The target is the antitoxin MazE6 from Mycobacterium tuberculosis.

Target sequence: MKTAISLPDETFDRVSRRASELGMSRSEFFTKAAQRYLHELDAQLLTGQIDRALESIHGTDEAEALAVANAYRVLETMDDEW

Starting binder sequence: PSKEERRKRRDQLRDRFIKITRIIYRLAVILANTDPSEEVLNLYDQLVDIQDQIVDYLRDKDGDAAEEAFREFMDIAEELLALLA

Predicted complex (target, then binder):
Amino acid sequence: MKTAISLPDETFDRVSRRASELGMSRSEFFTKAAQRYLHELDAQLLTGQIDRALESIHGTDEAEALAVANAYRVLETMDDEW
Amino acid sequence: PSKEERRKRRDQLRDRFIKITRIIYRLAVILANTDPSEEVLNLYDQLVDIQDQIVDYLRDKDGDAAEEAFREFMDIAEELLALLA
Repeated sequence: MKTAISLPDETFDRVSRRASELGMSRSEFFTKAAQRYLHELDAQLLTGQIDRALESIHGTDEAEALAVANAYRVLETMDDEW
Repeated sequence: PSKEERRKRRDQLRDRFIKITRIIYRLAVILANTDPSEEVLNLYDQLVDIQDQIVDYLRDKDGDAAEEAFREFMDIAEELLALLA
């Protein structure tokens, strides 16, 4: 899909120079930048959703701490090198 | 992505795993103190299954699959909570 956008001249010039340095078209540059920003927004929304659900289900006690400790033990069995 | 970025993603996903563990525990307490419908129990079982899948995805370092599973988990958790309301 093709569309037109209005950008400040300085931003357009910086994008053009940087895209050239990276060996990509301006369209490819904007596509990658937009995809990265959308992914970050989606990640922030998910984190917020989890936190809100957790707050809505109030219940802290010793048994919950044990469940959490078990979850940490599971994570400790995993390779830290990602 | 850089080594720092990969480590950040790992830590974020692991933190979410701890949080959904708390959610599952708190739901279990609610269900133990109520007479939940078959539909509620089925949704709860699905949450436990997804948690198990997330463990596998984290062990395999499959961040994309883990993120998708966390989204599915939250969709089901919200449906379950709506039924309890």

All structures and binding effects here are computed, not measured, and may be mistaken.

## Variant 1

The binder takes phenylalanine in place of Glu5, arginine in place of Gln12 and histidine in place of Asn33. Glu5 forms a salt bridge with target Arg36, Gln12 grazes target Ala43 and Thr47, and Asn33 has no lasting contact.

There is reason to expect that these mutations make binding neither stronger nor weaker. The binder shifts, with Phe5 on target Leu22 and His33 on target Ile57. Arg12 lands beside target Arg36, where repulsion may offset the added packing. The starting binder remains the parent sequence.

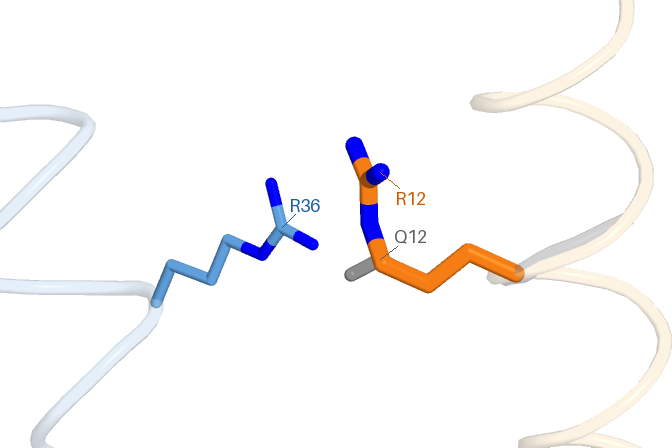
Arginine (orange) in place of Gln12 (gray) near target Arg36 (blue), with the old binder overlaid on the new pose. Throughout, dashed lines are the polar contacts of just the one model drawn; the text counts only contacts that most of the models share.

## Variant 2

This variant has isoleucine in place of both Lys19 and Arg26, and glutamate in place of Leu81. Lys19 pairs with target Asp51. Arg26 pairs with target Glu64 and hydrogen-bonds to the target backbone at Leu54 and Ile57. Leu81 touches target Ile57.

With these mutations in place, predicted binding is weaker than for the parent sequence. In a shifted pose, Ile19 meets target Ala43, Ile26 meets target Ile50, Leu54 and Glu64, and Glu81 hardly reaches the target. The lost salt bridges and hydrogen bonds are a plausible cause.

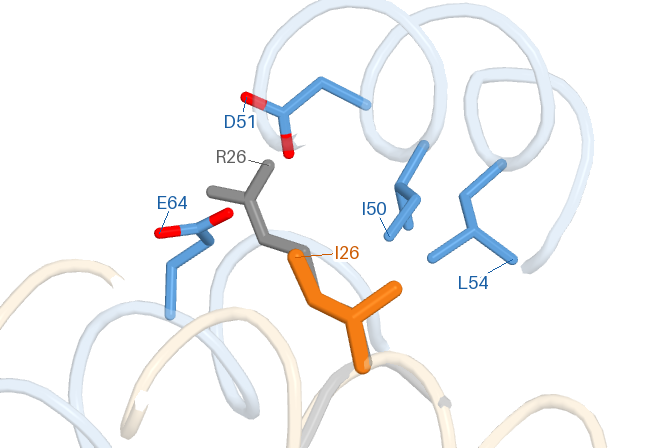
Isoleucine in place of Arg26 near target Ile50, Asp51, Leu54 and Glu64, with the old binder overlaid on the new pose.

## Variant 3

The mutations are isoleucine in place of Thr21, alanine in place of Tyr25 and threonine in place of Leu80. Thr21 rests on target Ala67 and Ala71. Tyr25 hydrogen-bonds to target Asp61 and covers target Ala63, Glu64 and Ala67. Leu80 lies outside the interface.

The computed effect on binding is neutral. Ile21 keeps the same partners, Ala25 touches only target Glu64, and Thr80 stays clear. The tyrosine's contacts may be dispensable.

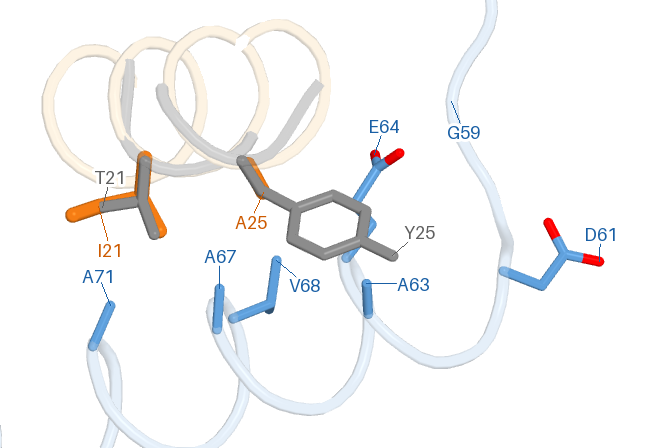
Alanine in place of Tyr25 and isoleucine in place of Thr21, near target Asp61, Glu64, Ala67 and Ala71.

## Variant 4

Here the binder has tryptophan in place of Arg6, threonine in place of Arg26 and tyrosine in place of Leu58. Arg6 contacts target Trp82, Arg26 pairs with target Glu64, and Leu58 lies against target Met78 and Trp82.

When it comes to this combination, modelled binding stays where it was. Trp6 keeps target Trp82 and hydrogen-bonds to target Asp80, Thr26 follows the target's Ile57–Gly59 loop, and Tyr58 only brushes target Met78. Gains elsewhere, including a salt bridge from binder Arg10 to target Asp80, may compensate for losing Arg26.

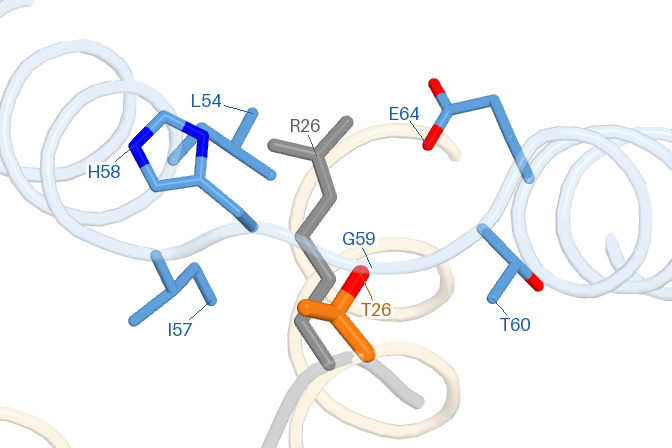
Threonine in place of Arg26, near target Leu54, Ile57 through Thr60, and Glu64.

## Variant 5

This variant carries histidine in place of Arg9 and lysine in place of both Arg22 and Arg59. Arg9 skims target His39, Arg22 pairs with target Glu64, and Arg59 hydrogen-bonds to target Thr77.

Its predicted grip is no tighter or looser than before. His9 has no stable partner, and both lysines retain the packing but lose those polar links, which therefore seem to matter little.

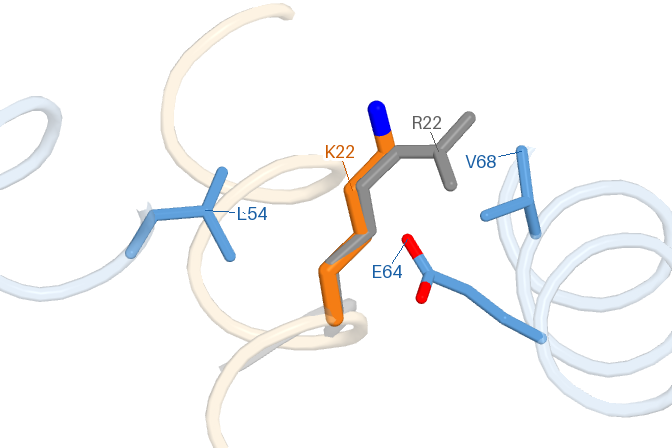
Lysine in place of Arg22, near target Leu54, Glu64 and Val68.

## Variant 6

The sole mutation is tyrosine in place of Phe17, which sits against target Ala71 and Leu75.

There is reason to expect that it leaves binding unchanged. Tyr17 touches the same residues, suggesting that the ring does the work and the hydroxyl is tolerated.

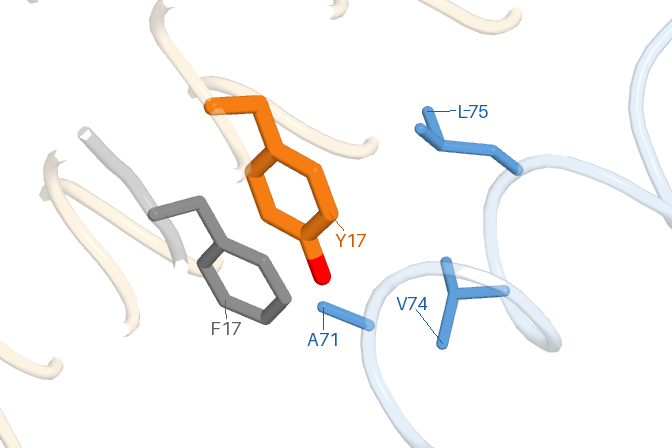
Tyrosine in place of Phe17, near target Ala71, Val74 and Leu75.

## Variant 7

The binder takes phenylalanine in place of Glu5, histidine in place of Asn33, and tyrosine in place of both Arg14 and Arg71. Glu5 pairs with target Arg36, and Asn33 is unengaged. Arg14 touches target Leu75 and bonds to target Asp79 and Asp80, while Arg71 touches target Leu46.

With these in place, computed binding about matches the parent sequence. Tyr14 lies on target Leu75 and Met78 and hydrogen-bonds to target Asp80. Phe5, His33 and Tyr71 reach target Leu22, Ile57 and His39, respectively. The pose shifts and binder Arg16 leaves target Ala43, Leu46 and Ile50, possibly cancelling any gain.

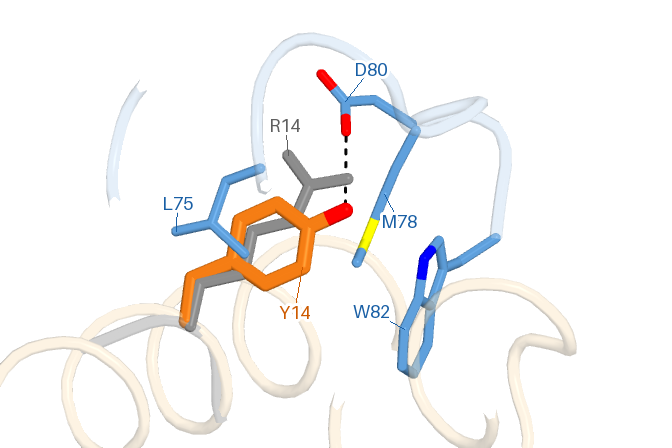
Tyrosine in place of Arg14 near target Leu75, Met78, Asp80 and Trp82, with the old binder overlaid on the new pose.

## Variant 8

Tyrosine in place of both Arg14 and Arg71 now accompanies arginine in place of Gln12 and aspartate in place of Asn42. Arg14 pairs with target Asp80, Arg71 touches target Leu46, Gln12 grazes the target, and Asn42 has no partner there.

The predicted effect on binding is detrimental. Tyr14 repeats its contacts, Arg12 touches target Ala43, and Tyr71 adds a hydrogen bond to the backbone of target Asp42. The binder's own Asp42 stays clear, and its Arg59 slips off target Met78. These contacts do not clearly explain the decline.

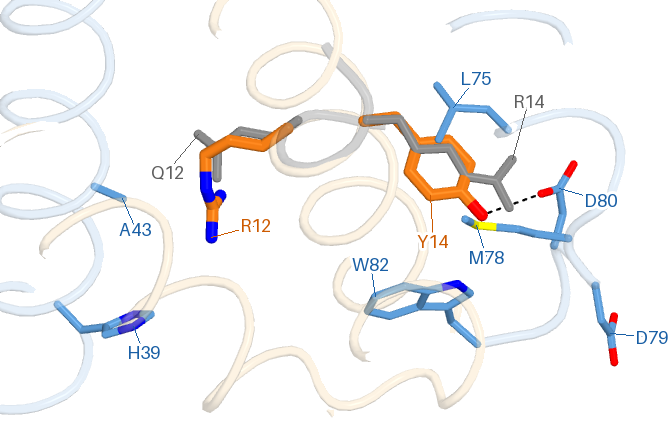
Tyrosine in place of Arg14 and arginine in place of Gln12, near target Ala43, Leu75, Met78 and Asp80.

## Variant 9

This variant combines arginine in place of Gln12, tyrosine in place of both Arg14 and Phe17, and alanine in place of Tyr25, all on the first helix. Gln12 grazes target Ala43, Arg14 and Phe17 share target Leu75, and Tyr25 bonds to target Asp61.

Now predicted binding gets better, and this becomes the parent sequence. Arg12 forms a salt bridge with target Glu40. Both tyrosines rest on target Leu75, Tyr14 also reaches target Met78 and Asp80, and Ala25 touches target Glu64. Neighbouring rings plausibly suit the nonpolar patch around target Leu75, but each mutation has appeared before without a gain, so none earns the credit alone.

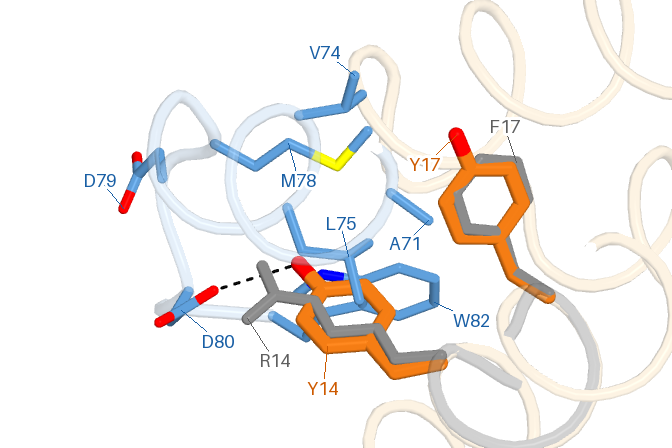
Tyrosine in place of Arg14 and Phe17, near target Ala71, Val74, Leu75, Met78 and Asp80.

## Variant 10

The mutations are alanine in place of both Leu13 and Val40, and methionine in place of Leu58. Both leucines touch target Trp82, Leu58 also meets target Met78, and Val40 is off the interface.

The variant's modelled grip is probably looser than before. Ala13 and Met58 keep the same partners, and Ala40 gains none. The smaller alanines may leave packing thinner, against the target or within the binder.

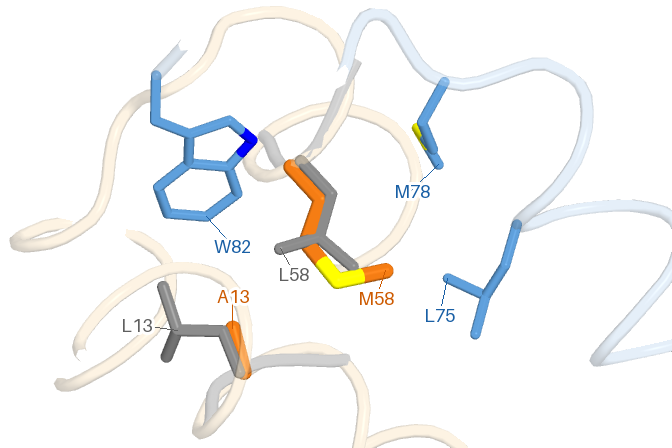
Methionine in place of Leu58 and alanine in place of Leu13, near target Leu75, Met78 and Trp82.

## Variant 11

The binder takes arginine in place of Ile18, phenylalanine in place of Gly63, and leucine in place of both Lys61 and Glu67. Ile18 nestles against target Ala71, Tyr72 and Leu75. Lys61, in a loop, pairs with target Asp79 and bonds to the backbone of target Glu81. Gly63 and Glu67 make only glancing contact.

There is reason to expect that these mutations make binding far weaker. Arg18 loses target Ala71, Leu61 and Phe63 touch only target Trp82, and Leu67 meets target His39. Likely causes are a charge on a hydrophobic patch and the lost hold on the acidic tail, though neither is isolated.

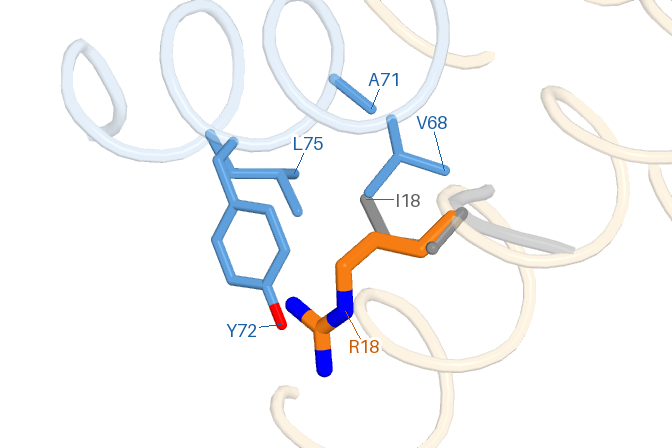
Arginine in place of Ile18, near target Val68, Ala71, Tyr72 and Leu75.

## Variant 12

The sole mutation is methionine in place of Ile23, which touches target Leu54.

With it in place, predicted binding is stronger than for the parent sequence, and the mutation is carried forward. Met23 spans target Ala53, Leu54 and Ile57. Its longer, flexible chain probably covers this nonpolar surface better than branched isoleucine.

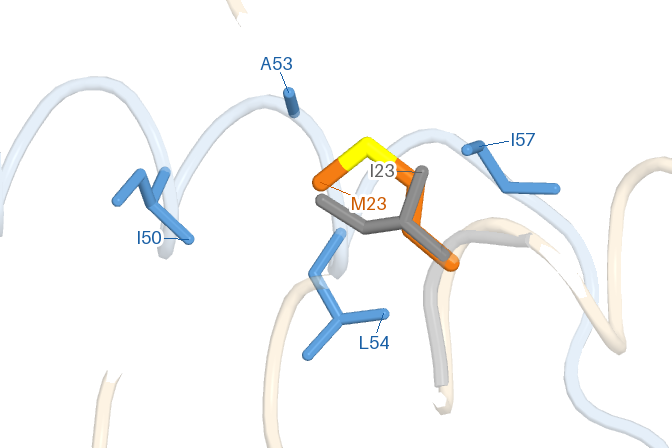
Methionine in place of Ile23, near target Ile50, Ala53, Leu54 and Ile57.

## Variant 13

This variant has tyrosine in place of Arg16 and alanine in place of both Arg9 and Gly63. Arg16 lies on target Leu46 and Ile50, hydrogen-bonding to target Thr47 and the backbone of target Ala43. Arg9 is unengaged, and Gly63 grazes target Trp82.

The computed effect on binding is favorable, and all three mutations enter the parent sequence. Tyr16 keeps arginine's contacts and adds packing and a backbone hydrogen bond at target Thr47. The alanines add no contacts, which suggests a role for the ring.

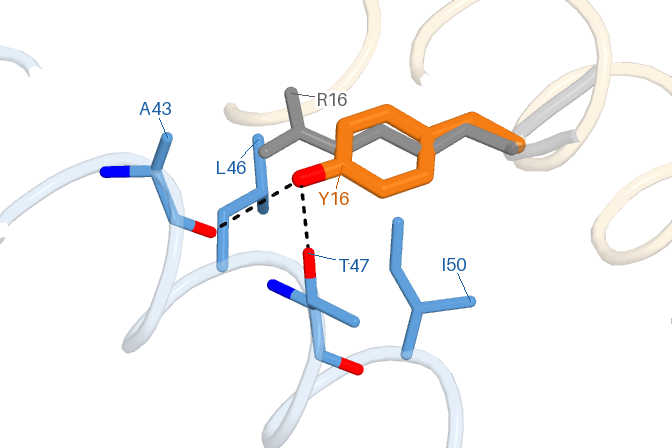
Tyrosine in place of Arg16, near target Ala43, Leu46, Thr47 and Ile50.

## Variant 14

Arginine returns in place of Tyr16, which contacts target Ala43, Leu46, Thr47 and Ile50.

When it comes to this reversal, predicted binding gets worse. Arg16 still hydrogen-bonds to target Thr47 but loses the packing and backbone bond there. Because both alanines remain, this isolates a benefit of tyrosine, probably its closer fit along the target helix. Tyr16 stays.

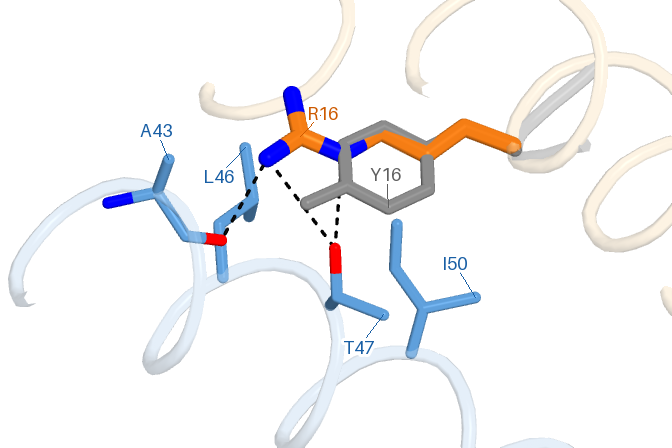
Arginine in place of Tyr16, near target Ala43, Leu46, Thr47 and Ile50.

## Variant 15

The binder takes methionine in place of Arg6, which lies against target Trp82 and hydrogen-bonds to its backbone.

The variant's predicted grip is no tighter or looser than before, so Arg6 stays. Met6 preserves only the packing, suggesting that the hydrogen bond contributes little.

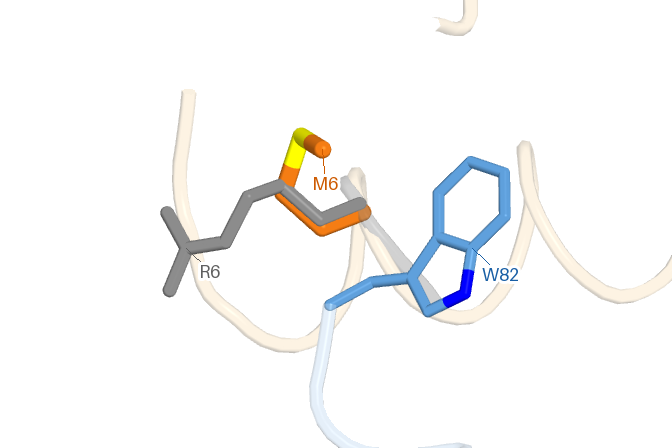
Methionine in place of Arg6, near target Trp82.

## Variant 16

The mutations are isoleucine in place of Met23, glycine in place of Ala28, alanine in place of Val40 and glutamate in place of Arg71. Met23 covers target Ile50, Ala53, Leu54 and Ile57, Arg71 touches target Leu46, and the others lie outside the interface.

There is reason to expect weaker binding, and the parent sequence stands. Ile23 loses target Ile50 and Ala53, consistent with variant 12, while Glu71 keeps target Leu46. Gly28 and Ala40 remain clear of the target, though glycine may destabilize its helix.

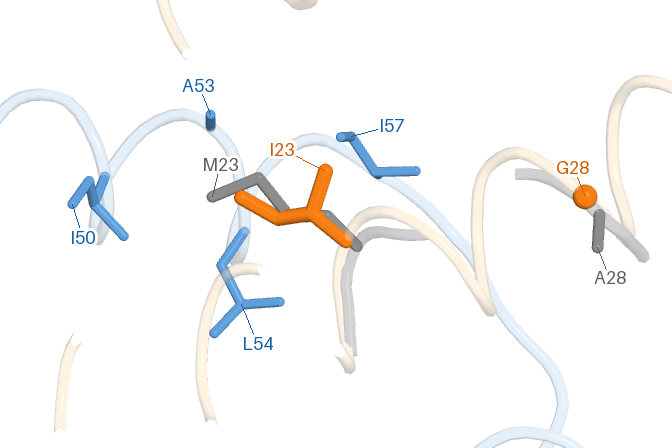
Isoleucine in place of Met23 and glycine in place of Ala28, with target Ile50, Ala53, Leu54 and Ile57.

## Final design

Variant 13 is the best overall, with predicted binding far better than the start. Its new residues are Ala9, Arg12, Tyr14, Tyr16, Tyr17, Met23, Ala25 and Ala63.

Final sequence: PSKEERRKARDRLYDYYIKITRMIARLAVILANTDPSEEVLNLYDQLVDIQDQIVDYLRDKDADAAEEAFREFMDIAEELLALLA

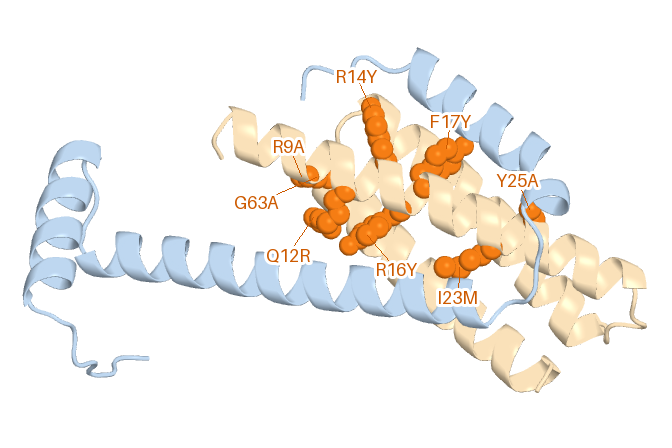
The final complex, with the target pale blue, the binder pale orange and the side chains that differ from the start as orange spheres.

The predictions favor a first helix that covers the target's nonpolar surfaces. The clearest evidence supports tyrosine at binder position 16, packing and hydrogen-bonding around target Thr47, and methionine at 23, reaching from target Ile50 to Ile57. Tyrosines at 14 and 17, around target Leu75, are favored as a set with Arg12 and Ala25.

Less directly, they favor keeping binder Ile18 and probably Leu13 as substantial hydrophobic side chains, and positive charges at 19, 26 and 61 opposite target Asp51, Glu64 and Asp79. Binder positions 6, 21, 22 and 59 appear more tolerant. Judging from combined mutations, the changes to avoid are a charge at 18, loss of Lys61, and replacing Lys19 and Arg26 together with nonpolar residues.